# Designing a minibinder against a NEAT domain

The site on this NEAT domain-containing protein from Bacilli poses a problem of mixed chemistry. Methionines, branched aliphatic residues and loop phenylalanines invite burial, while the lysines and polar groups beside them need partners or access to water. An 88-residue helical minibinder had to accommodate both.

Target sequence: MFSKKMFILATVVSSIGFGIAAPNIHADNVANATSSQVSNSAKYTDGMYQVNTTYLKQGTTNASTMGKYMSAVSDVTIKGNTAKLTISANSASSAKMITGFSINGTSGVKNGNSWTFTLPTSVLENTLNGHVDINVIFFTESQPVDVKLDMSSVN

Starting binder: SEEEEAELAAQLTEEQKEFLRDVFEDTFESYAEAVKAANPSIPLEKRISKEQMLELFAKNNPKKRRRLLIIMPVFADESGYITFDLPQ

A model of the two together, with the target as the first chain:
């Protein structure tokens, strides 16, 4: 399931009008050019944003119950073609029961109630495939959950 | 030990119970939707036996199966079912 999405994303990146533009940047390179080359190629303006976030049952558009324990707002920092995404449990109590979160097989860096991921900006509008790691007393589980960001607020 | 685990399960807070029920609900709803998709003429299943929950969460892992047997009575009714309030 998620590998089909990864393949589609790689294909989109590979079929690049941007690649053509990127080589030409050196030719135009006043470059430093006024940093305009970042703006011209970038899908999003660099900056720090808060975005509405929905947690979905993996492979569906139905809400996951895990969203009840997560903040509905995430932080996205855009720098060129790279984003830092920080998602958060909605309380310290929720964060004690959720011991990890991974996206596309990569564990986020946990800090307090939050997990931070580095992602290409090209994937931010896709449904992100994840797993939430759960630990309550002796019960552990790695629960599949998808993450959907509302990037319409980012320009 | 099993005795220590049973004591811990008996001491689950209401918040922990609600969280675990939500974890079970996500997995069960995904299963029920898959069954419905494969058999569209049947209604969406809203409850599951303890045995079906063991198959979904423990599969063939004996340690996980044992731990689920310890924790599941917190959630099951007298007839051995866990009922989820899923929309039709």
């Amino acid at each position: 399931m998620f590998s089909k999405k990864m393949f589609i994303l790689a294909t989109v990146v590979s079929s690049i009008g941007f690649g053509i533009a990127a080589p030409n940047i050196h030719a135009d390179n006043v470059a430093n050019a006024t940093s305009s080359q970042v703006s011209n190629s970038a899908k999003y303006t660099d900056g720090m944003y808060q975005v509405n976030t929905t947690y979905l049952k993996q492979g569906t558009t139905n809400a996951s119950t895990m969203g009840k324990y997560m903040s509905a707002v995430s932080d996205v920092t855009i720098k060129g073609n790279t984003a830092k995404l920080t998602i958060s449990a909605n309380s310290a109590s929720s964060a004690k029961m959720i011991t990890g979160f991974s996206i596309n097989g990569t564990s986020g860096v946990k800090n307090g109630n939050s997990w931070t991921f580095t992602l290409p900006t090209s994937v931010l509008e896709n449904t992100l495939n994840g797993h939430v790691d759960i630990n309550v007393i002796f019960f552990t589980e790695s629960q599949p959950v998808d993450v959907k960001l509302d990037m319409s607020s980012v320009n | 030990s099993e005795e220590e685990e049973a004591e811990l399960a008996a001491q689950l807070t209401e918040e922990q119970k609600e969280f675990l029920r939500d974890v079970f609900e996500d997995t069960f709803e995904s299963y029920a939707e898959a069954v419905k998709a494969a058999n569209p003429s049947i209604p969406l299943e809203k409850r599951i036996s303890k045995e079906q929950m063991l198959e979904l969460f423990a599969k063939n892992n004996p340690k996980k199966r044992r731990r689920l047997l310890i924790i599941m009575p917190v959630f099951a009714d007298e007839s051995g079912y866990i009922t989820f309030d899923l929309p039709q």

All structures and effects on binding described here were computed, not measured.

In the starting model, the binder's second helix lay across the target's Thr65, Met66, Tyr69, Ile134 and Val136. Its first and fourth helices flanked the target loop carrying Ile137 and Phe138. Each variant made one edit to the reference, the best binder so far.

## 1. Leucine 8 to glutamine

Predicted binding after changing leucine 8 to glutamine improved. In the first helix, Leu8 had rested on the target's Ile137, whereas Gln8 reached Phe138 as well. The binder's Ala9 and Arg67 gave up packing and a backbone hydrogen bond, respectively, with Phe138. A polar tip may suit this edge of the interface. The variant became the reference.

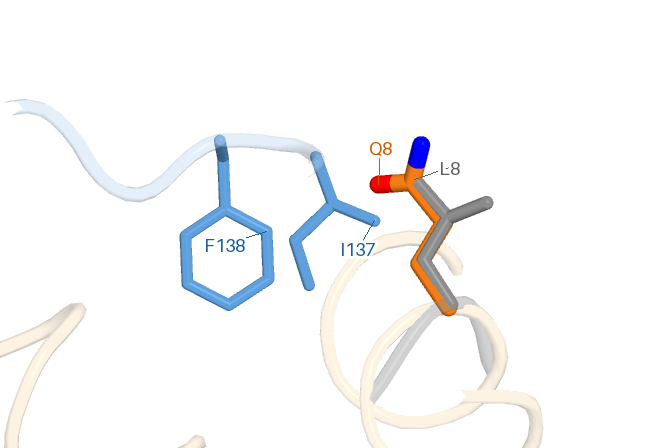
Leucine 8 (gray, the old side chain) to glutamine (orange, the new one), with the target's Ile137 and Phe138 (blue). Dashes in these pictures mark polar contacts in a single prediction; the text counts only contacts that most of the models share.

## 2. Phenylalanine 24 to leucine

Changing phenylalanine 24 to leucine lowered predicted affinity. Phe24, in the second helix, had packed against the target's Phe139, which the smaller leucine only grazed. The binder's Ile71 picked up contact with Phe139, but apparently could not replace the ring. The edit was dropped.

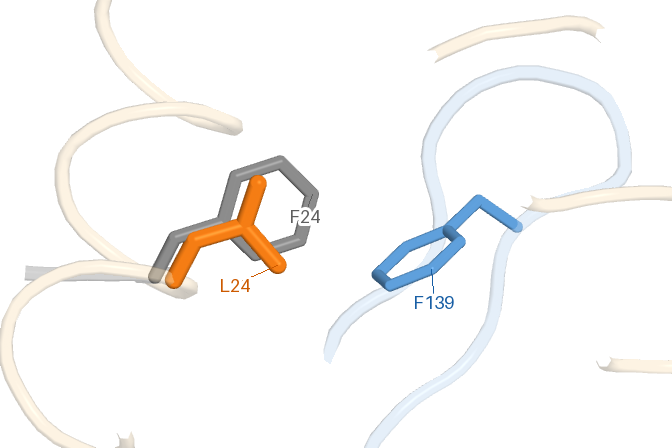
Phenylalanine 24 to leucine, with the target's Phe139.

## 3. Glutamate 18 to tryptophan

With glutamate 18 changed to tryptophan, binding was predicted to suffer. This second-helix position traded a salt bridge with the target's Lys68 for a backbone hydrogen bond to its Tyr69, and the binder's Arg67 regained its bond to the backbone of target Phe138. A bulky neutral ring was probably a poor neighbour for the lysine. Glu18 stayed.

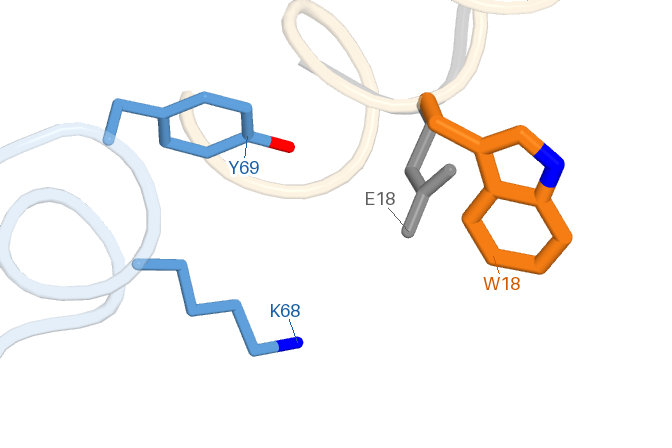
Glutamate 18 to tryptophan, with the target's Lys68 and Tyr69.

## 4. Leucine 20 to isoleucine

The leucine 20 to isoleucine variant was predicted to bind about as well as the reference. Both isomers packed from the second helix onto the target's Val136 and Phe139, suggesting that branching mattered little here. The binder's Val23 and Ile71 also reached Phe139, without evident benefit. Leu20 was retained.

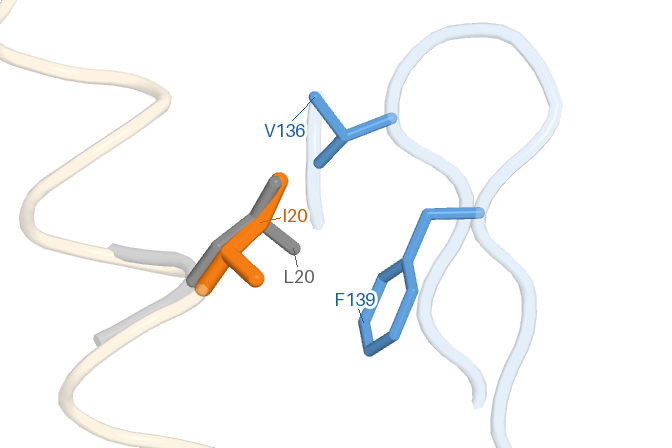
Leucine 20 to isoleucine, with the target's Val136 and Phe139.

## 5. Threonine 27 to glutamine

Changing threonine 27 to glutamine sent predicted binding down. The longer second-helix side chain kept the hydrogen bond to the target's Gln143 and added one to Glu141. However, the pose shifted: the binder's Arg67 met target Phe139, while its Glu29 stopped packing on target Lys57. The extra length may have disturbed the helix's seating, and the edit was discarded.

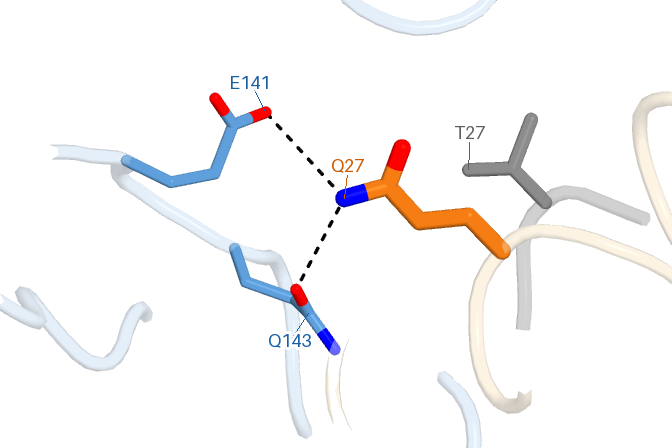
Threonine 27 to glutamine, with the target's Glu141 and Gln143 and the old binder laid onto the new pose.

## 6. Isoleucine 71 to leucine

Against the reference, isoleucine 71 to leucine bound better in the model. From the fourth helix, Ile71 had packed on the target's Phe138, while Leu71 spanned Phe138 and Phe139. Isoleucine had reached Phe139 in earlier variants without a gain, so leucine's shape or greater helix preference may also have mattered. This became the reference, carrying Gln8 and Leu71.

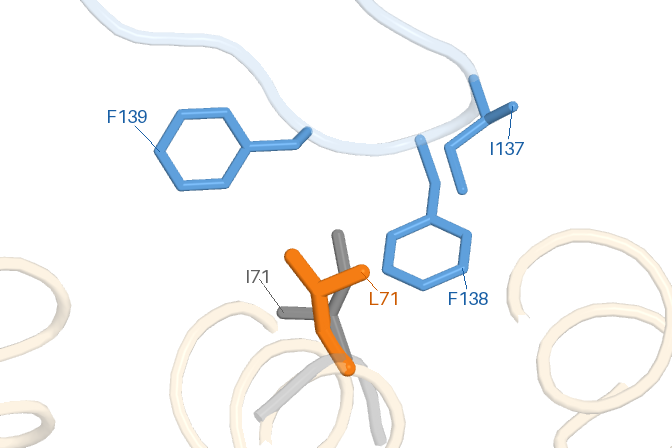
Isoleucine 71 to leucine, with the target's Ile137, Phe138 and Phe139.

## 7. Arginine 67 to histidine

Predicted binding after changing arginine 67 to histidine deteriorated sharply. Either residue packed from the fourth helix onto the target's Phe138, but with histidine the pose moved. The binder's Gln8 lost target Ile137, and its Glu25 lost target Thr65. Arginine's long, flexible, charged side chain may fit against the ring in a way histidine cannot. Arg67 stayed.

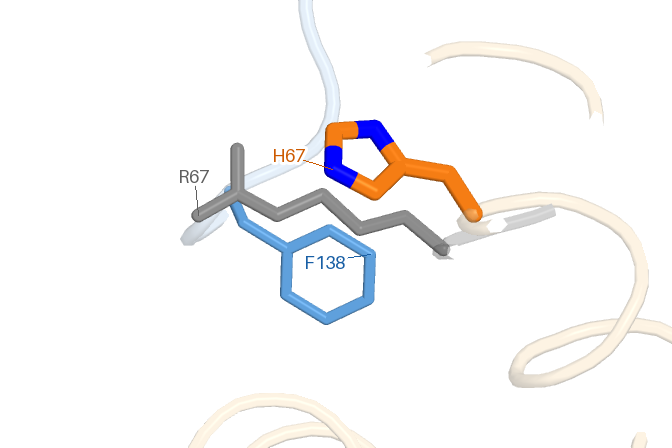
Arginine 67 to histidine, with the target's Phe138 and the old binder laid onto the new pose.

## 8. Phenylalanine 19 to tryptophan

Changing phenylalanine 19 to tryptophan left predicted affinity much the same. Phe19, in the second helix, nestled among the target's Met66, Tyr69, Met97, Ile98, Ile134 and Val136. Tryptophan kept these and added Ser94, so the pocket seemed to accept extra bulk without rewarding it. The edit was not adopted.

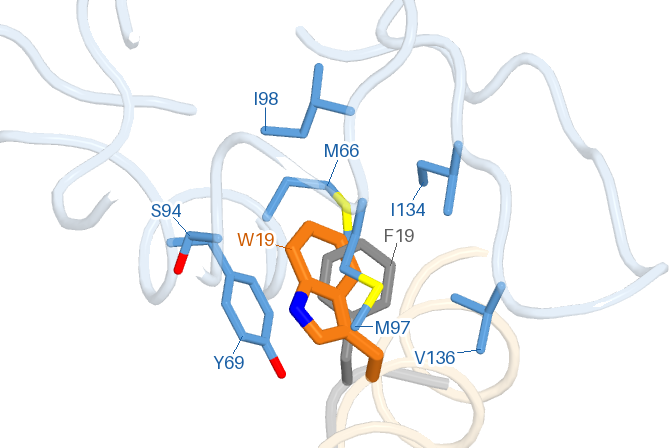
Phenylalanine 19 to tryptophan, with the target's Met66, Tyr69, Ser94, Met97, Ile98, Ile134 and Val136.

## 9. Aspartate 85 to tryptophan

With aspartate 85 changed to tryptophan, binding was predicted to be badly compromised. Neither residue at this loop position held a steady contact with the target. The binder's Asp26 stopped packing on target Lys57, but the contacts do not explain so large a loss. Asp85 was kept.

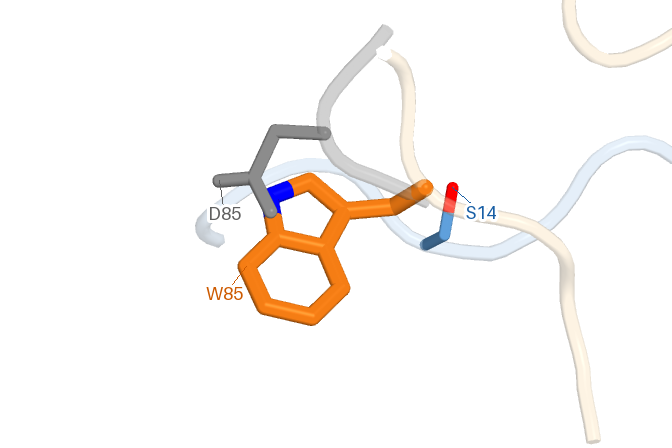
Aspartate 85 to tryptophan, with the target's Ser14 and the old binder laid onto the new pose.

## 10. Glutamine 16 to proline

The glutamine 16 to proline variant bound comparably in the model. Gln16 had packed on the target's Val136, whereas proline only brushed Val136 and Met97. The binder's Ala9 replaced Gln8 against target Phe138. Proline was perhaps tolerated because it sat near the start of the second helix, where its missing amide hydrogen costs little. The reference stood.

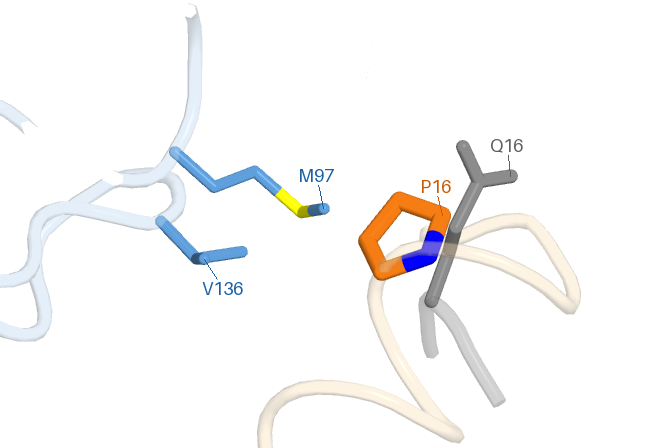
Glutamine 16 to proline, with the target's Met97 and Val136.

## 11. Phenylalanine 19 to leucine

Changing phenylalanine 19 to leucine left predicted binding flat. Leucine kept the target's Tyr69, Met97 and Ile134 but lost Met66, Ile98 and Val136. Backbone hydrogen bonds formed from binder positions 18 and 19 to target Tyr69, while the binder's Val23 exchanged its bond to target Gln143 for packing on Phe139. The pocket appeared to accept hydrophobic residues of quite different sizes. Phe19 remained.

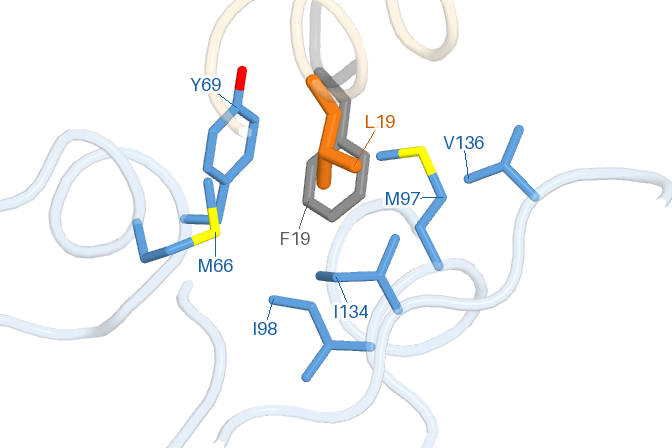
Phenylalanine 19 to leucine, with the target's Met66, Tyr69, Met97, Ile98, Ile134 and Val136.

## 12. Glutamate 25 to alanine

Against the reference, glutamate 25 to alanine was predicted to bind about equally well. Glu25 had leaned from the second helix onto the target's Thr65, which alanine scarcely reached. That packing seemed dispensable, though the edit was not kept.

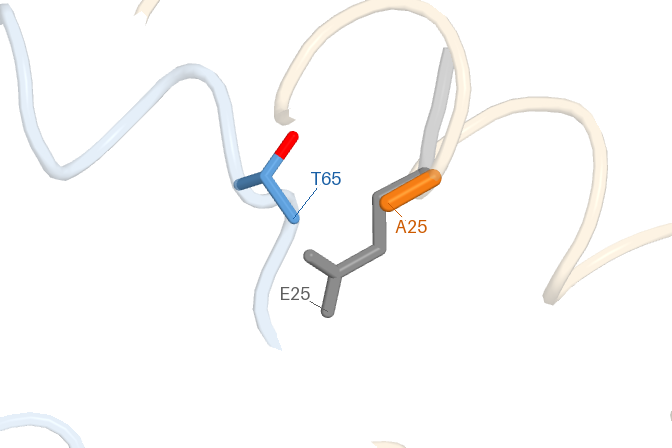
Glutamate 25 to alanine, with the target's Thr65 and the old binder laid onto the new pose.

## 13. Glutamine 8 to glutamate

Predicted binding after changing glutamine 8 to glutamate remained comparable. Glutamate held the target's Ile137 but released Phe138, and the binder's Phe57 gained contact with target Phe139. This suggested that polarity, more than reaching Phe138, lay behind the earlier gain over leucine. Gln8 stayed.

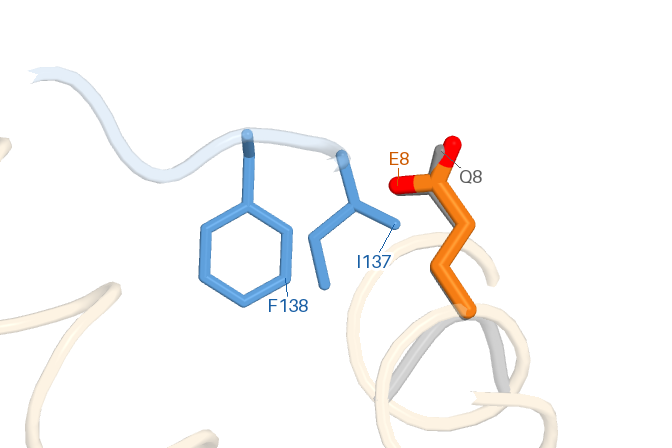
Glutamine 8 to glutamate, with the target's Ile137 and Phe138 and the old binder laid onto the new pose.

## 14. Glutamate 33 to arginine

Changing glutamate 33 to arginine raised predicted affinity. Glu33, in the second helix, had only skimmed the target's Asn62, and arginine made no lasting contact. The contacts leave the gain unexplained, although reversing a charge on this acidic helix might have helped indirectly. Arg33 joined Gln8 and Leu71 in the reference.

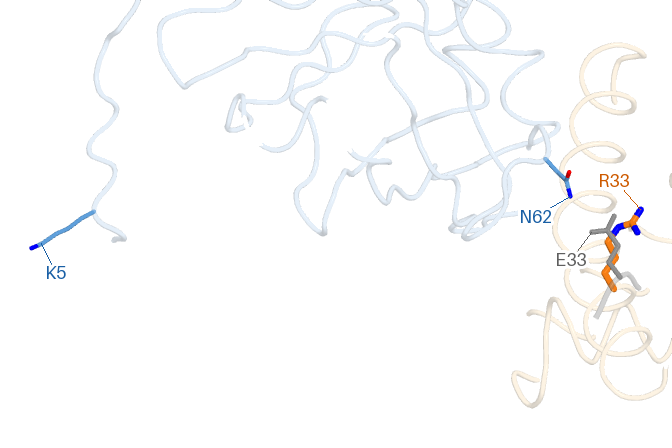
Glutamate 33 to arginine, with the target's Lys5 and Asn62.

## 15. Glutamate 5 to leucine

With glutamate 5 changed to leucine, binding was expected to be largely unaffected. Both residues packed from the first helix onto the target's Phe138, though the binder's Gln8 lost target Ile137. Added hydrophobicity seemed to offer nothing at this edge, and Glu5 was retained.

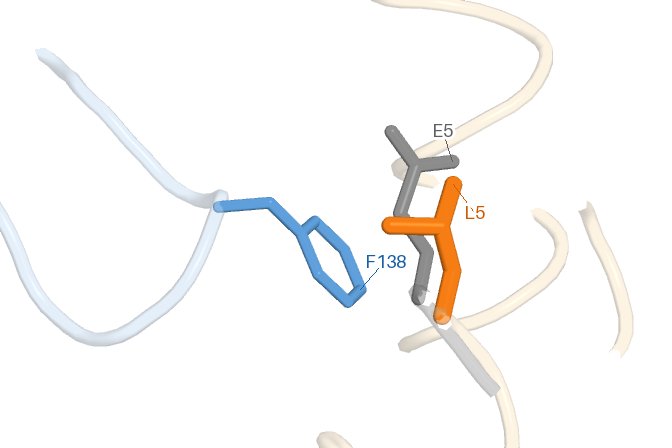
Glutamate 5 to leucine, with the target's Phe138 and the old binder laid onto the new pose.

## 16. Arginine 21 to histidine

The arginine 21 to histidine variant was predicted to bind much as before. Although on the second helix, neither side chain engaged the target steadily, which probably explains the indifference. The edit was set aside.

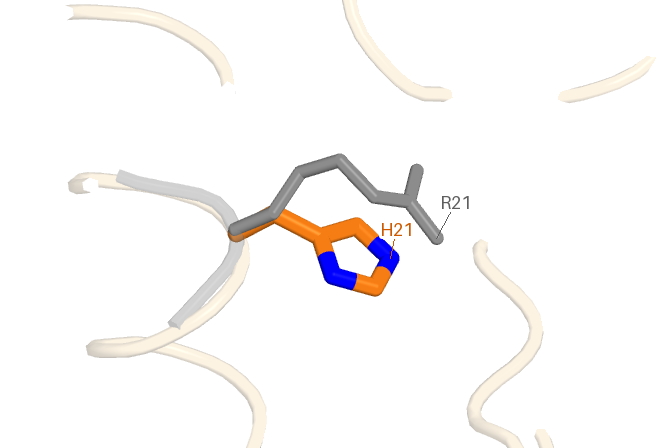
Arginine 21 to histidine, with no target residue close enough to draw.

## 17. Asparagine 61 to aspartate

Changing asparagine 61 to aspartate kept predicted binding level. The edit added a charge with little change of shape, in a loop position that had no stable target contact before or after. Asn61 stayed.

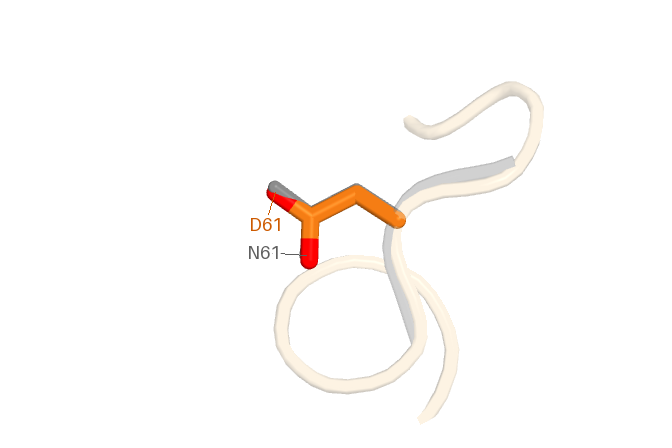
Asparagine 61 to aspartate, with the old binder laid onto the new pose and no target residue near enough to show.

## 18. Aspartate 22 to tyrosine

Against the reference, aspartate 22 to tyrosine bound similarly in the model. This second-helix position still packed on the target's Thr65, Lys68 and Tyr69, but lost its salt bridge to Lys68 and hydrogen bonds to Thr65 and Tyr69. The binder's Val23, Glu25 and Asp26 also shed packing. New contacts, from binder Glu15 to target Met97 and from the binder's Phe19 backbone to target Tyr69, may have compensated. Asp22 was kept.

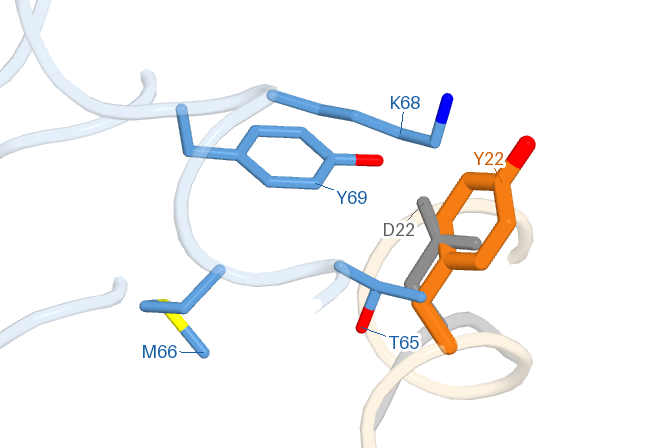
Aspartate 22 to tyrosine, with the target's Thr65, Met66, Lys68 and Tyr69.

## The final design

The best design combined leucine 8 to glutamine, isoleucine 71 to leucine and glutamate 33 to arginine. It was predicted to bind far better than the start, with a confidently modelled interface.

Final binder: SEEEEAEQAAQLTEEQKEFLRDVFEDTFESYARAVKAANPSIPLEKRISKEQMLELFAKNNPKKRRRLLILMPVFADESGYITFDLPQ

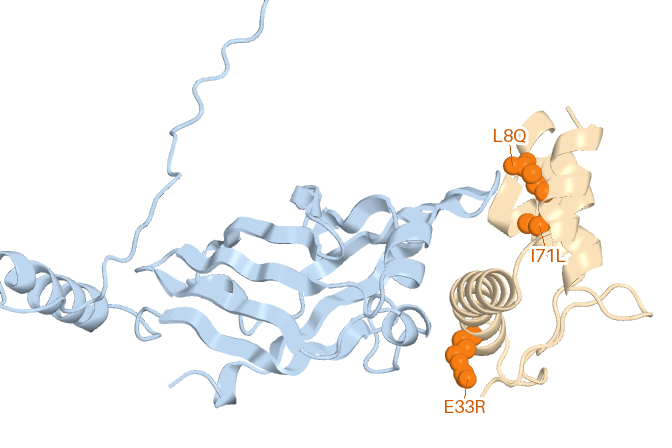
The final complex, with the target pale blue, the binder pale orange and side chains that differ from the start as orange spheres.

## What this target wants

The predictions favor close packing around the target's Phe138 and Phe139. On the binder, that meant an aromatic ring at position 24, leucine at 71, arginine at 67 and leucine or isoleucine at 20. At position 8, beside the target's Ile137, glutamine or glutamate was preferred to leucine. Binder position 19 occupied the hydrophobic pocket around the target's Met97 and Ile134, where leucine, phenylalanine and tryptophan served about equally.

Along the polar margin, the predictions favor the binder's Glu18 near target Lys68 and a short Thr27 bonded to target Gln143. The binder's Asp26 and Glu29 paired with target Lys57, but were never varied. Binder positions 5, 16, 21, 22, 25 and 61 tolerated the substitutions tried.

The models argue against shrinking binder Phe24, lengthening Thr27, putting histidine at 67 or placing tryptophan at 18 or 85. Extra contacts alone did not ensure better predicted binding, and residues without steady contacts still mattered: the predictions favor arginine at binder position 33 and keeping aspartate at 85.